The target is a DUF6894 domain-containing protein from an unclassified Mesorhizobium, and the sequence used here may be one domain of it.

Target sequence: MARFFFDLTDDGEVFPDPEGTELKSRKAAEDEAATALLEIAKDQMPETFRKVAIRVRDHTSKPLFTVKVTFEWVRELPDG

The site spans a helical face (E32 to Q44), nearby strands and the loops around D11 and P18, mixing acidic and hydrophobic side chains. The binder is an antibody Fv. Its residues are marked HC (heavy chain) or LC (light chain) and numbered sequentially along each chain; unmarked residues belong to the target.

Starting design: VH: EVQLLQSGAELVRPGALVKLSCKASGFSSKFIVIHWVKQRPEQGLEWFGWIIFYRGNTIYDPKFQGKASITADTSSNTAYLQLSSLTSEDTAVYYCAGKAIGGSDYDYWGQGTSVTVSS VL: DVLMTQTPLSLPVSLGDQASISCRSSQSVLDDEGNTFLEWYLQKPGQSPKLLIYKASDRASGVPDRFSGSGSGTDFTLKISRVEAEDLGVYYCFQSNEDSGTFGGGTKLEIK

The predicted pose of the binder on its target:
Amino acid sequence: MARFFFDLTDDGEVFPDPEGTELKSRKAAEDEAATALLEIAKDQMPETFRKVAIRVRDHTSKPLFTVKVTFEWVRELPDG
Amino acid sequence: EVQLLQSGAELVRPGALVKLSCKASGFSSKFIVIHWVKQRPEQGLEWFGWIIFYRGNTIYDPKFQGKASITADTSSNTAYLQLSSLTSEDTAVYYCAGKAIGGSDYDYWGQGTSVTVSS
Amino acid sequence: DVLMTQTPLSLPVSLGDQASISCRSSQSVLDDEGNTFLEWYLQKPGQSPKLLIYKASDRASGVPDRFSGSGSGTDFTLKISRVEAEDLGVYYCFQSNEDSGTFGGGTKLEIK
Repeated sequence: MARFFFDLTDDGEVFPDPEGTELKSRKAAEDEAATALLEIAKDQMPETFRKVAIRVRDHTSKPLFTVKVTFEWVRELPDG
Repeated sequence: EVQLLQSGAELVRPGALVKLSCKASGFSSKFIVIHWVKQRPEQGLEWFGWIIFYRGNTIYDPKFQGKASITADTSSNTAYLQLSSLTSEDTAVYYCAGKAIGGSDYDYWGQGTSVTVSS
Repeated sequence: DVLMTQTPLSLPVSLGDQASISCRSSQSVLDDEGNTFLEWYLQKPGQSPKLLIYKASDRASGVPDRFSGSGSGTDFTLKISRVEAEDLGVYYCFQSNEDSGTFGGGTKLEIK
């Protein structure tokens, strides 16, 4: 078991995790962060451009990894 | 439809403790940020802190640490603000305001809860 | 701590006038990526505040385009091109960062 801290960033606005959560492993933390981010993307209809990220830190506040989803409407122009 | 419903008015004695609630409906239950805001009579708005239902992460304005305790119950989609050691300075309307993470531009406010601390 | 100073404290107008409200922060509210976490709210008498502008310049859903926000860094402005009766009330700016949030002191928009 280890304690991981999940800092959420929504289009630049940061929501730090001061408490953290005990999880079985780093793999469990990776799965949790990825799943949460995909659920956010699925649940929301973002505007033209949006970035949402989760940065995971260990108990020493050392960053371990970041998962990020970027949503963007890309207008396709007619073929020339 | 997204709504924040706050608990009813409180009349309490100095030194007492009060726990206010803010029930969220229509949000994605995991990814709501709830802010707590104080407004004393005829004064401006003061931010206390926020909580995310996702993991119960909380951040407090340092000037309210020890005065305020912010918690959440994700099973009922309810955030709580507990105020301790009440004085006349705590007489105010207390608002909760919510935001869905990953959503654009919507910010939802509860109707406010009036707390009156009378001696 | 970030201090937010709003001017003026009171802004008397006639309906149809242009109105301009200023908000100055004691520290830059830009993040490393250039995003600005500044919002404008309107609180009408007896009501909860309502979001008008987020990220300094983006209008919230349902907000008329006579409202516009501008500025960056430390200086921000909310403009109302033609004031209507429904626009009267107290306007607040709000900044947030990872550790705190701060409202400005408010600007009361009222009829002359």

All structures here are models, so every effect on binding is a prediction and not a measurement. Each round is made from, and compared with, the parent sequence, meaning the best design up to that point.

Round 1 tests HC G102R in CDR-H3, where the glycine backbone hydrogen-bonds to D10. The replacement is predicted to diminish binding sharply and is dropped. The variant has no reliable docked structure, but a plausible reading is that the loop lies too close to the target to fit a long side chain, even one whose charge suits the acidic surroundings.

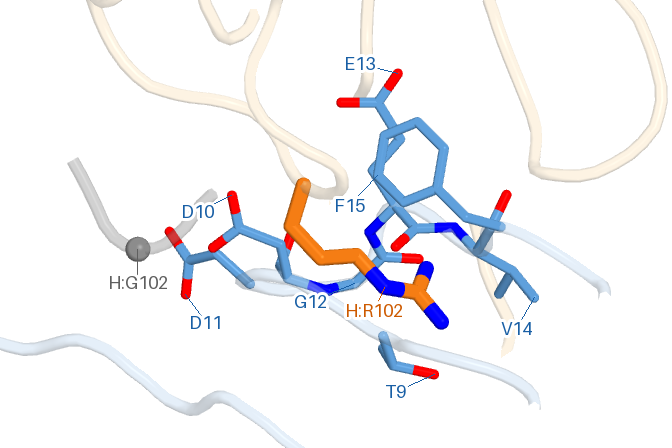
HC G102R overlaid on the parent pose beside target residues T9 to F15, with the old side chain gray, the new one orange and the target blue. Dashes in these pictures mark polar contacts in a single prediction; the text counts only contacts that most of the models share.

Round 2 makes HC K99H, replacing a CDR-H3 lysine that forms a salt bridge with E13 and sits near the like-charged R50. Computed binding goes down steeply, and the lysine stays. The model cannot place this variant with confidence. Histidine is shorter and mostly uncharged at neutral pH, so it probably fails to pair with E13.

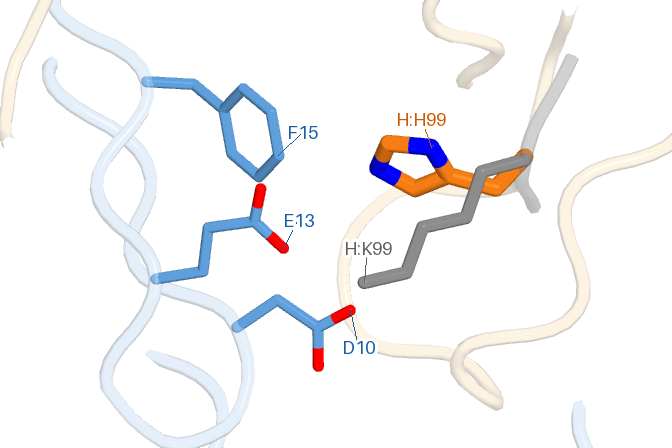
HC K99H overlaid on the parent pose, with D10, E13 and F15.

Round 3 combines HC R55S + LC E33G. The CDR-H2 arginine rests against F6 and T21, hydrogen-bonds to T21 and forms a salt bridge with E32; the CDR-L1 glutamate has no lasting target contact. The pair is strongly disfavored by the calculation and is discarded. No dependable pose emerges. Losing the arginine's contacts may be responsible, but glycine could also loosen CDR-L1.

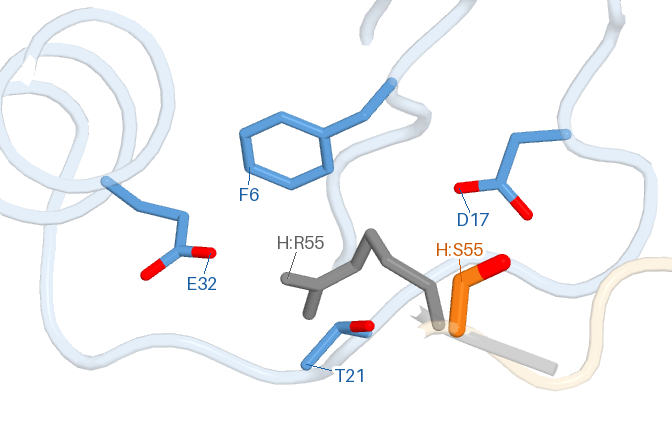
HC R55S overlaid on the parent pose, with F6, D17, T21 and E32.

In round 4, LC Y54N replaces a framework tyrosine that makes no consistent contact with the target. This variant is expected to be a weaker binder and is set aside. Its pose is uncertain, and direct contacts do not explain the loss.

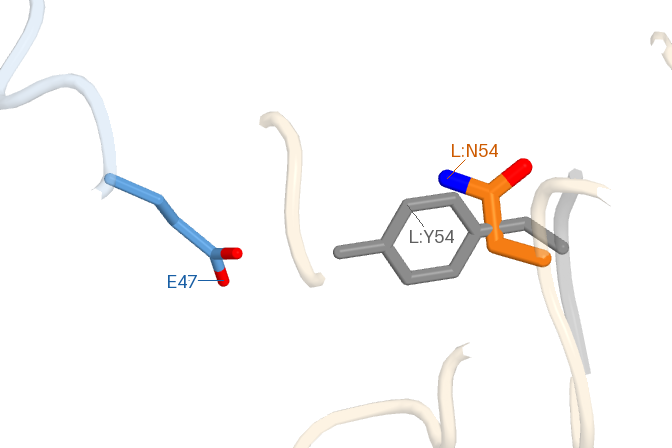
LC Y54N overlaid on the parent pose, with E47.

Round 5 tries LC D31N in CDR-L1, where the aspartate only grazes G12. The modelled interface improves, and the variant becomes the parent sequence. The asparagine hydrogen-bonds to the backbone of G12. Its amide can donate a hydrogen bond where a carboxylate cannot, and shedding a negative charge near D11 and E13 probably helps too.

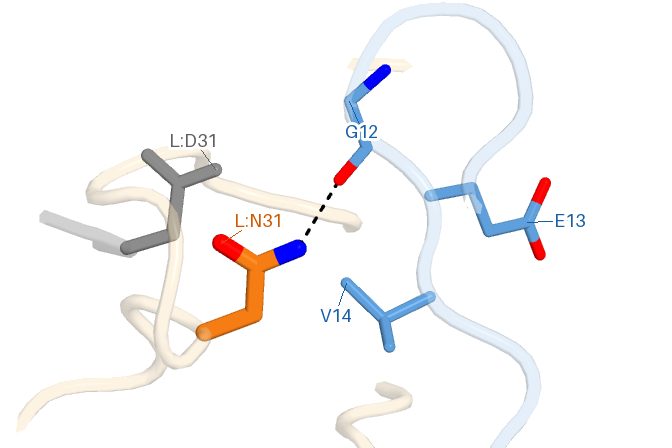
LC D31N with the old binder overlaid on the new pose, beside G12, E13 and V14.

Round 6 pairs HC Y54L + HC I101A. The CDR-H2 tyrosine hydrogen-bonds to E32 and lies against E32 and A36. The CDR-H3 isoleucine nestles among L8, D10, F15 and I40, with a backbone hydrogen bond to Q44. The modelled interface deteriorates badly, so neither replacement is kept. No trustworthy complex is obtained. Both side chains shrink and likely leave hydrophobic surface uncovered, though their effects cannot be separated.

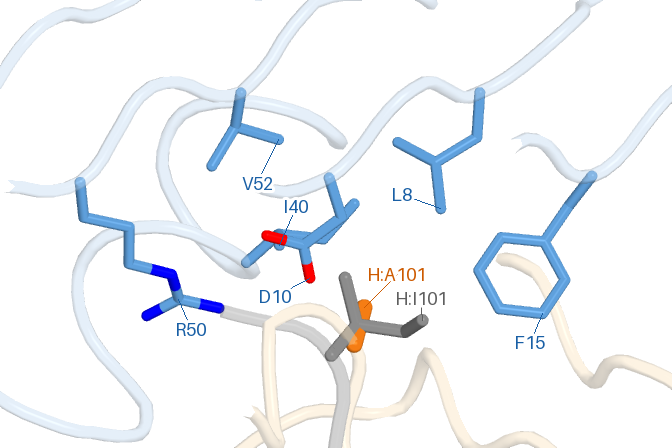
HC I101A with L8, D10, F15, I40, R50 and V52.

Round 7 makes HC G56S + HC I101Y, changing a CDR-H2 glycine with no regular target contact and the same isoleucine between L8, F15 and I40. Computed binding falls a long way, leaving the parent sequence in place. The binding mode is unresolved. Tyrosine may be too bulky for the space isoleucine fills, although the serine could contribute.

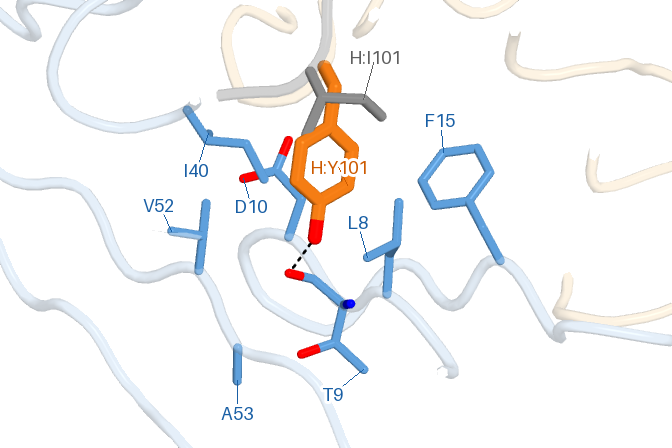
HC I101Y with L8, T9, D10, F15, I40, V52 and A53.

Round 8 brings together HC G102P + LC S96D. The glycine supplies the backbone hydrogen bond to D10, while the CDR-L3 serine now just brushes E13. The result is expected to be a much weaker binder and is not retained. Without a credible pose, chemistry offers two suspects: proline restricts the loop and has no backbone NH to donate, and aspartate puts negative charge beside E13.

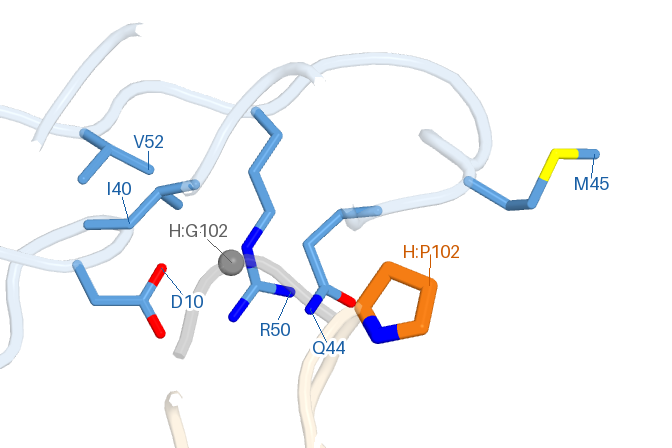
HC G102P overlaid on the parent pose, with D10, I40, Q44, M45, R50 and V52.

Round 9 tests HC Y54W + HC G56R, replacing the tyrosine at E32 and A36 and the glycine that stays clear of the target. The pair is predicted to boost binding, and both enter the parent sequence. Tryptophan still covers E32 and A36 but also reaches F6, L8 and I54, whereas the arginine merely skims E19. Elsewhere, HC I59 gains contact with P16, and LC K55 loses a hydrogen bond to the D11 backbone. The larger ring bridging helix and strands is the likelier source of the gain, but neither replacement is tested alone.

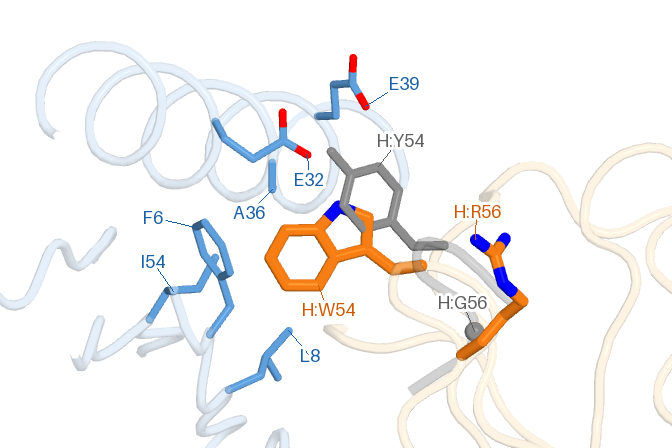
HC Y54W + HC G56R with F6, L8, E32, A36, E39 and I54.

In round 10, HC W54M replaces the tryptophan lying against F6, L8, E32, A36 and I54. The calculation disfavors it heavily, and tryptophan remains. The variant cannot be docked with any certainty. Methionine is hydrophobic but slim and flexible, which suggests that this patch needs the broad, rigid face of an aromatic ring.

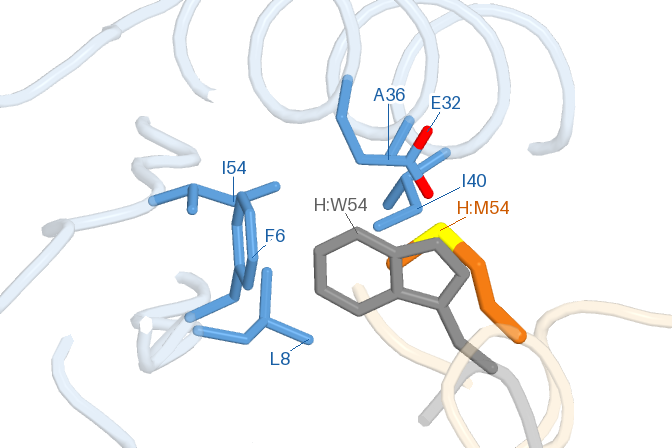
HC W54M with F6, L8, E32, A36, I40 and I54.

Round 11 combines HC R55N + LC S96R. The arginine engages T21 and E32, and the serine lightly touches E13. Computed binding is about unchanged, so the parent sequence stands. HC N55 has only a glancing contact with D17, while LC R96 forms a salt bridge with E13. HC N57 gains a hydrogen bond to D17 and contact with P18, LC E33 meets V14, and HC I59 leaves P16. Gains may offset losses here; in this setting, at least, HC R55 is replaceable.

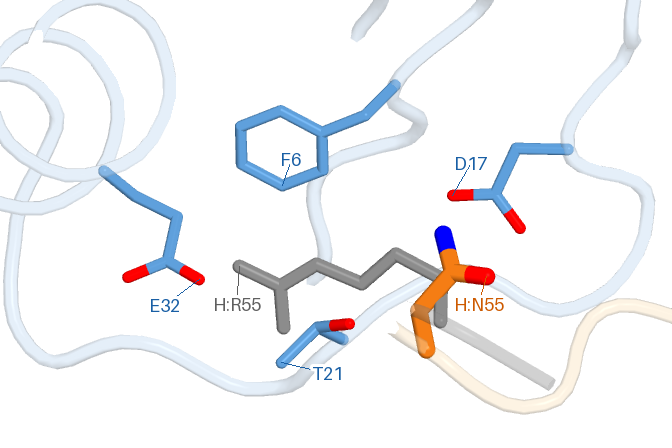
HC R55N with F6, D17, T21 and E32.

Round 12 makes HC I101R + LC F37W. The isoleucine contacts L8, D10, F15 and I40, and the CDR-L1 phenylalanine lies over G12 and E13. The pair is predicted to diminish binding greatly and is rejected. The arginine forms salt bridges with D10 and E13 and keeps F15, but gives up L8 and I40. The tryptophan touches E13 and hydrogen-bonds to the D11 backbone. HC N57 and LC N31 add contacts, yet HC F31 loses A36, HC W50 loses P16 and HC W54 loses L8. The new polar interactions apparently cannot make up for the lost hydrophobic packing, whichever replacement drives it.

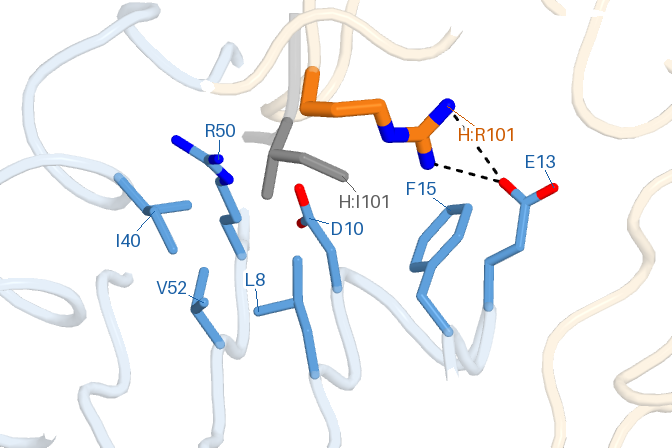
HC I101R with L8, D10, E13, F15, I40, R50 and V52.

Round 13 tries HC K99R + LC F37R, replacing the lysine paired with E13 and the phenylalanine over G12 and E13. The modelled interface is neither better nor worse overall, and the pair is not adopted. Both arginines form salt bridges with E13, and LC E33 picks up G12 and V14. Arginine seems able to stand in for the lysine, while extra positive charge on the same glutamate may add little.

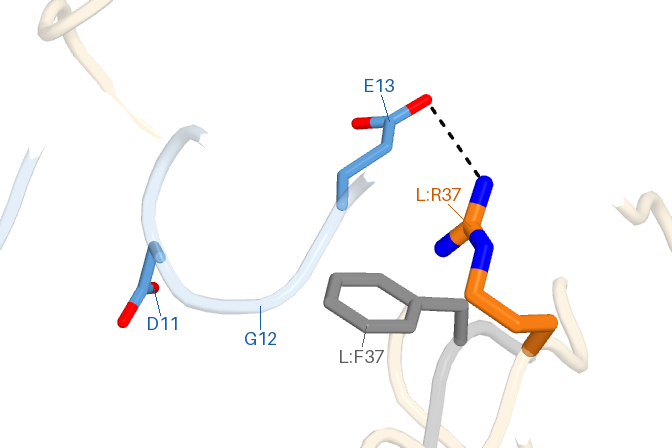
LC F37R with D11, G12 and E13.

Round 14 pairs HC S29I + HC G102S. The CDR-H1 serine touches and hydrogen-bonds to D43, and the glycine backbone bonds to D10. Computed binding goes down markedly, so both original residues stay. The model settles on no convincing arrangement. Isoleucine lacks a hydroxyl for D43, and even serine may crowd or reshape CDR-H3; either could account for the drop.

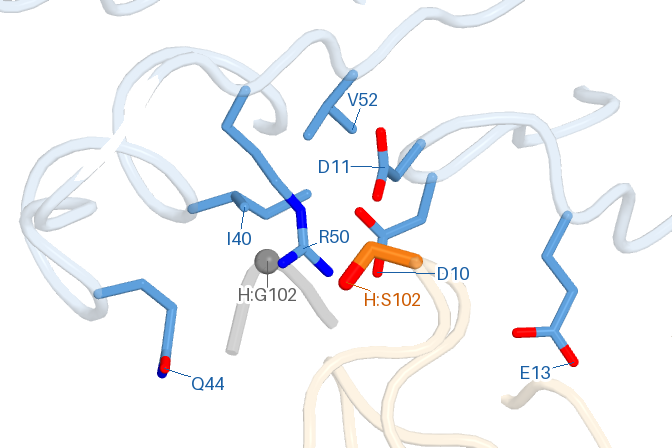
HC G102S overlaid on the parent pose, with D10, D11, E13, I40, Q44, R50 and V52.

Round 15 tests HC F31Y + LC F37I. The CDR-H1 phenylalanine lies along A36, E39 and I40, and the LC phenylalanine covers G12 and E13. The combination is favored by the calculation and becomes the parent sequence. Tyrosine preserves the helix contacts and adds a hydrogen bond to E39. Isoleucine touches only E13, while LC N35 gains a hydrogen bond to the G12 backbone and LC E33 meets V14. The added hydroxyl and a resettled CDR-L1 could each contribute.

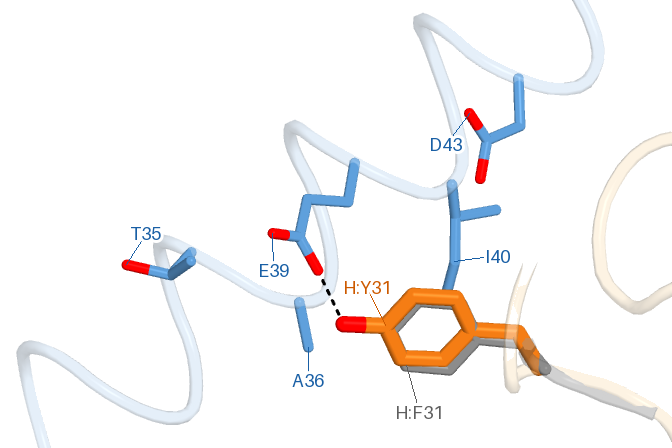
HC F31Y with T35, A36, E39, I40 and D43.

The best design overall carries HC F31Y + HC Y54W + HC G56R + LC D31N + LC F37I. It is expected to be a much stronger binder than the starting design, and its interface is modelled with confidence.

Final design: VH: EVQLLQSGAELVRPGALVKLSCKASGFSSKYIVIHWVKQRPEQGLEWFGWIIFWRRNTIYDPKFQGKASITADTSSNTAYLQLSSLTSEDTAVYYCAGKAIGGSDYDYWGQGTSVTVSS VL: DVLMTQTPLSLPVSLGDQASISCRSSQSVLNDEGNTILEWYLQKPGQSPKLLIYKASDRASGVPDRFSGSGSGTDFTLKISRVEAEDLGVYYCFQSNEDSGTFGGGTKLEIK

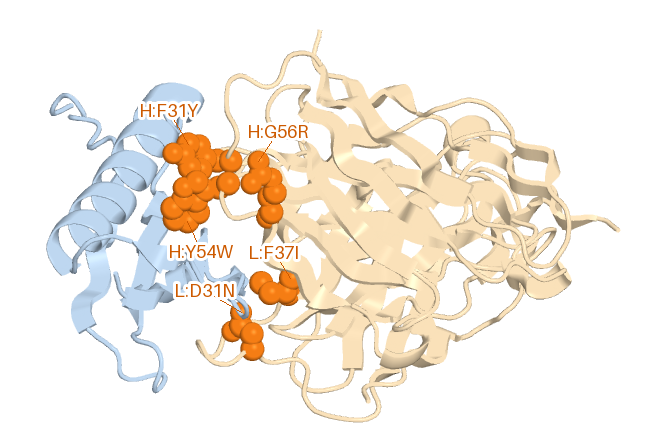
The whole final complex, with the target pale blue, the binder pale orange and side chains that differ from the start as orange spheres.

For this target, the predictions favor a hydrophobic center ringed by well-placed polar contacts. HC 54 suits a large aromatic, with tryptophan spanning F6, L8, E32, A36 and I54. HC 101 appears to suit isoleucine against L8, F15 and I40, although its alternatives all come paired with other replacements. HC Y31 covers the helix and bonds to E39, while HC V33, HC W50 and HC I52, never varied, surround F15.

Around that center, the calculations favor glycine at HC 102 for the backbone bond to D10, a long positive side chain at HC 99 for E13, and a neutral amide at LC 31 for the G12 backbone. HC S29, HC R55 and LC Y54 are reasonable to retain, while LC 37 looks more permissive. The predictions argue against replacing HC G102, putting histidine at HC 99 or an aliphatic side chain at HC 54, and trading central packing for salt bridges simply because the target is acidic.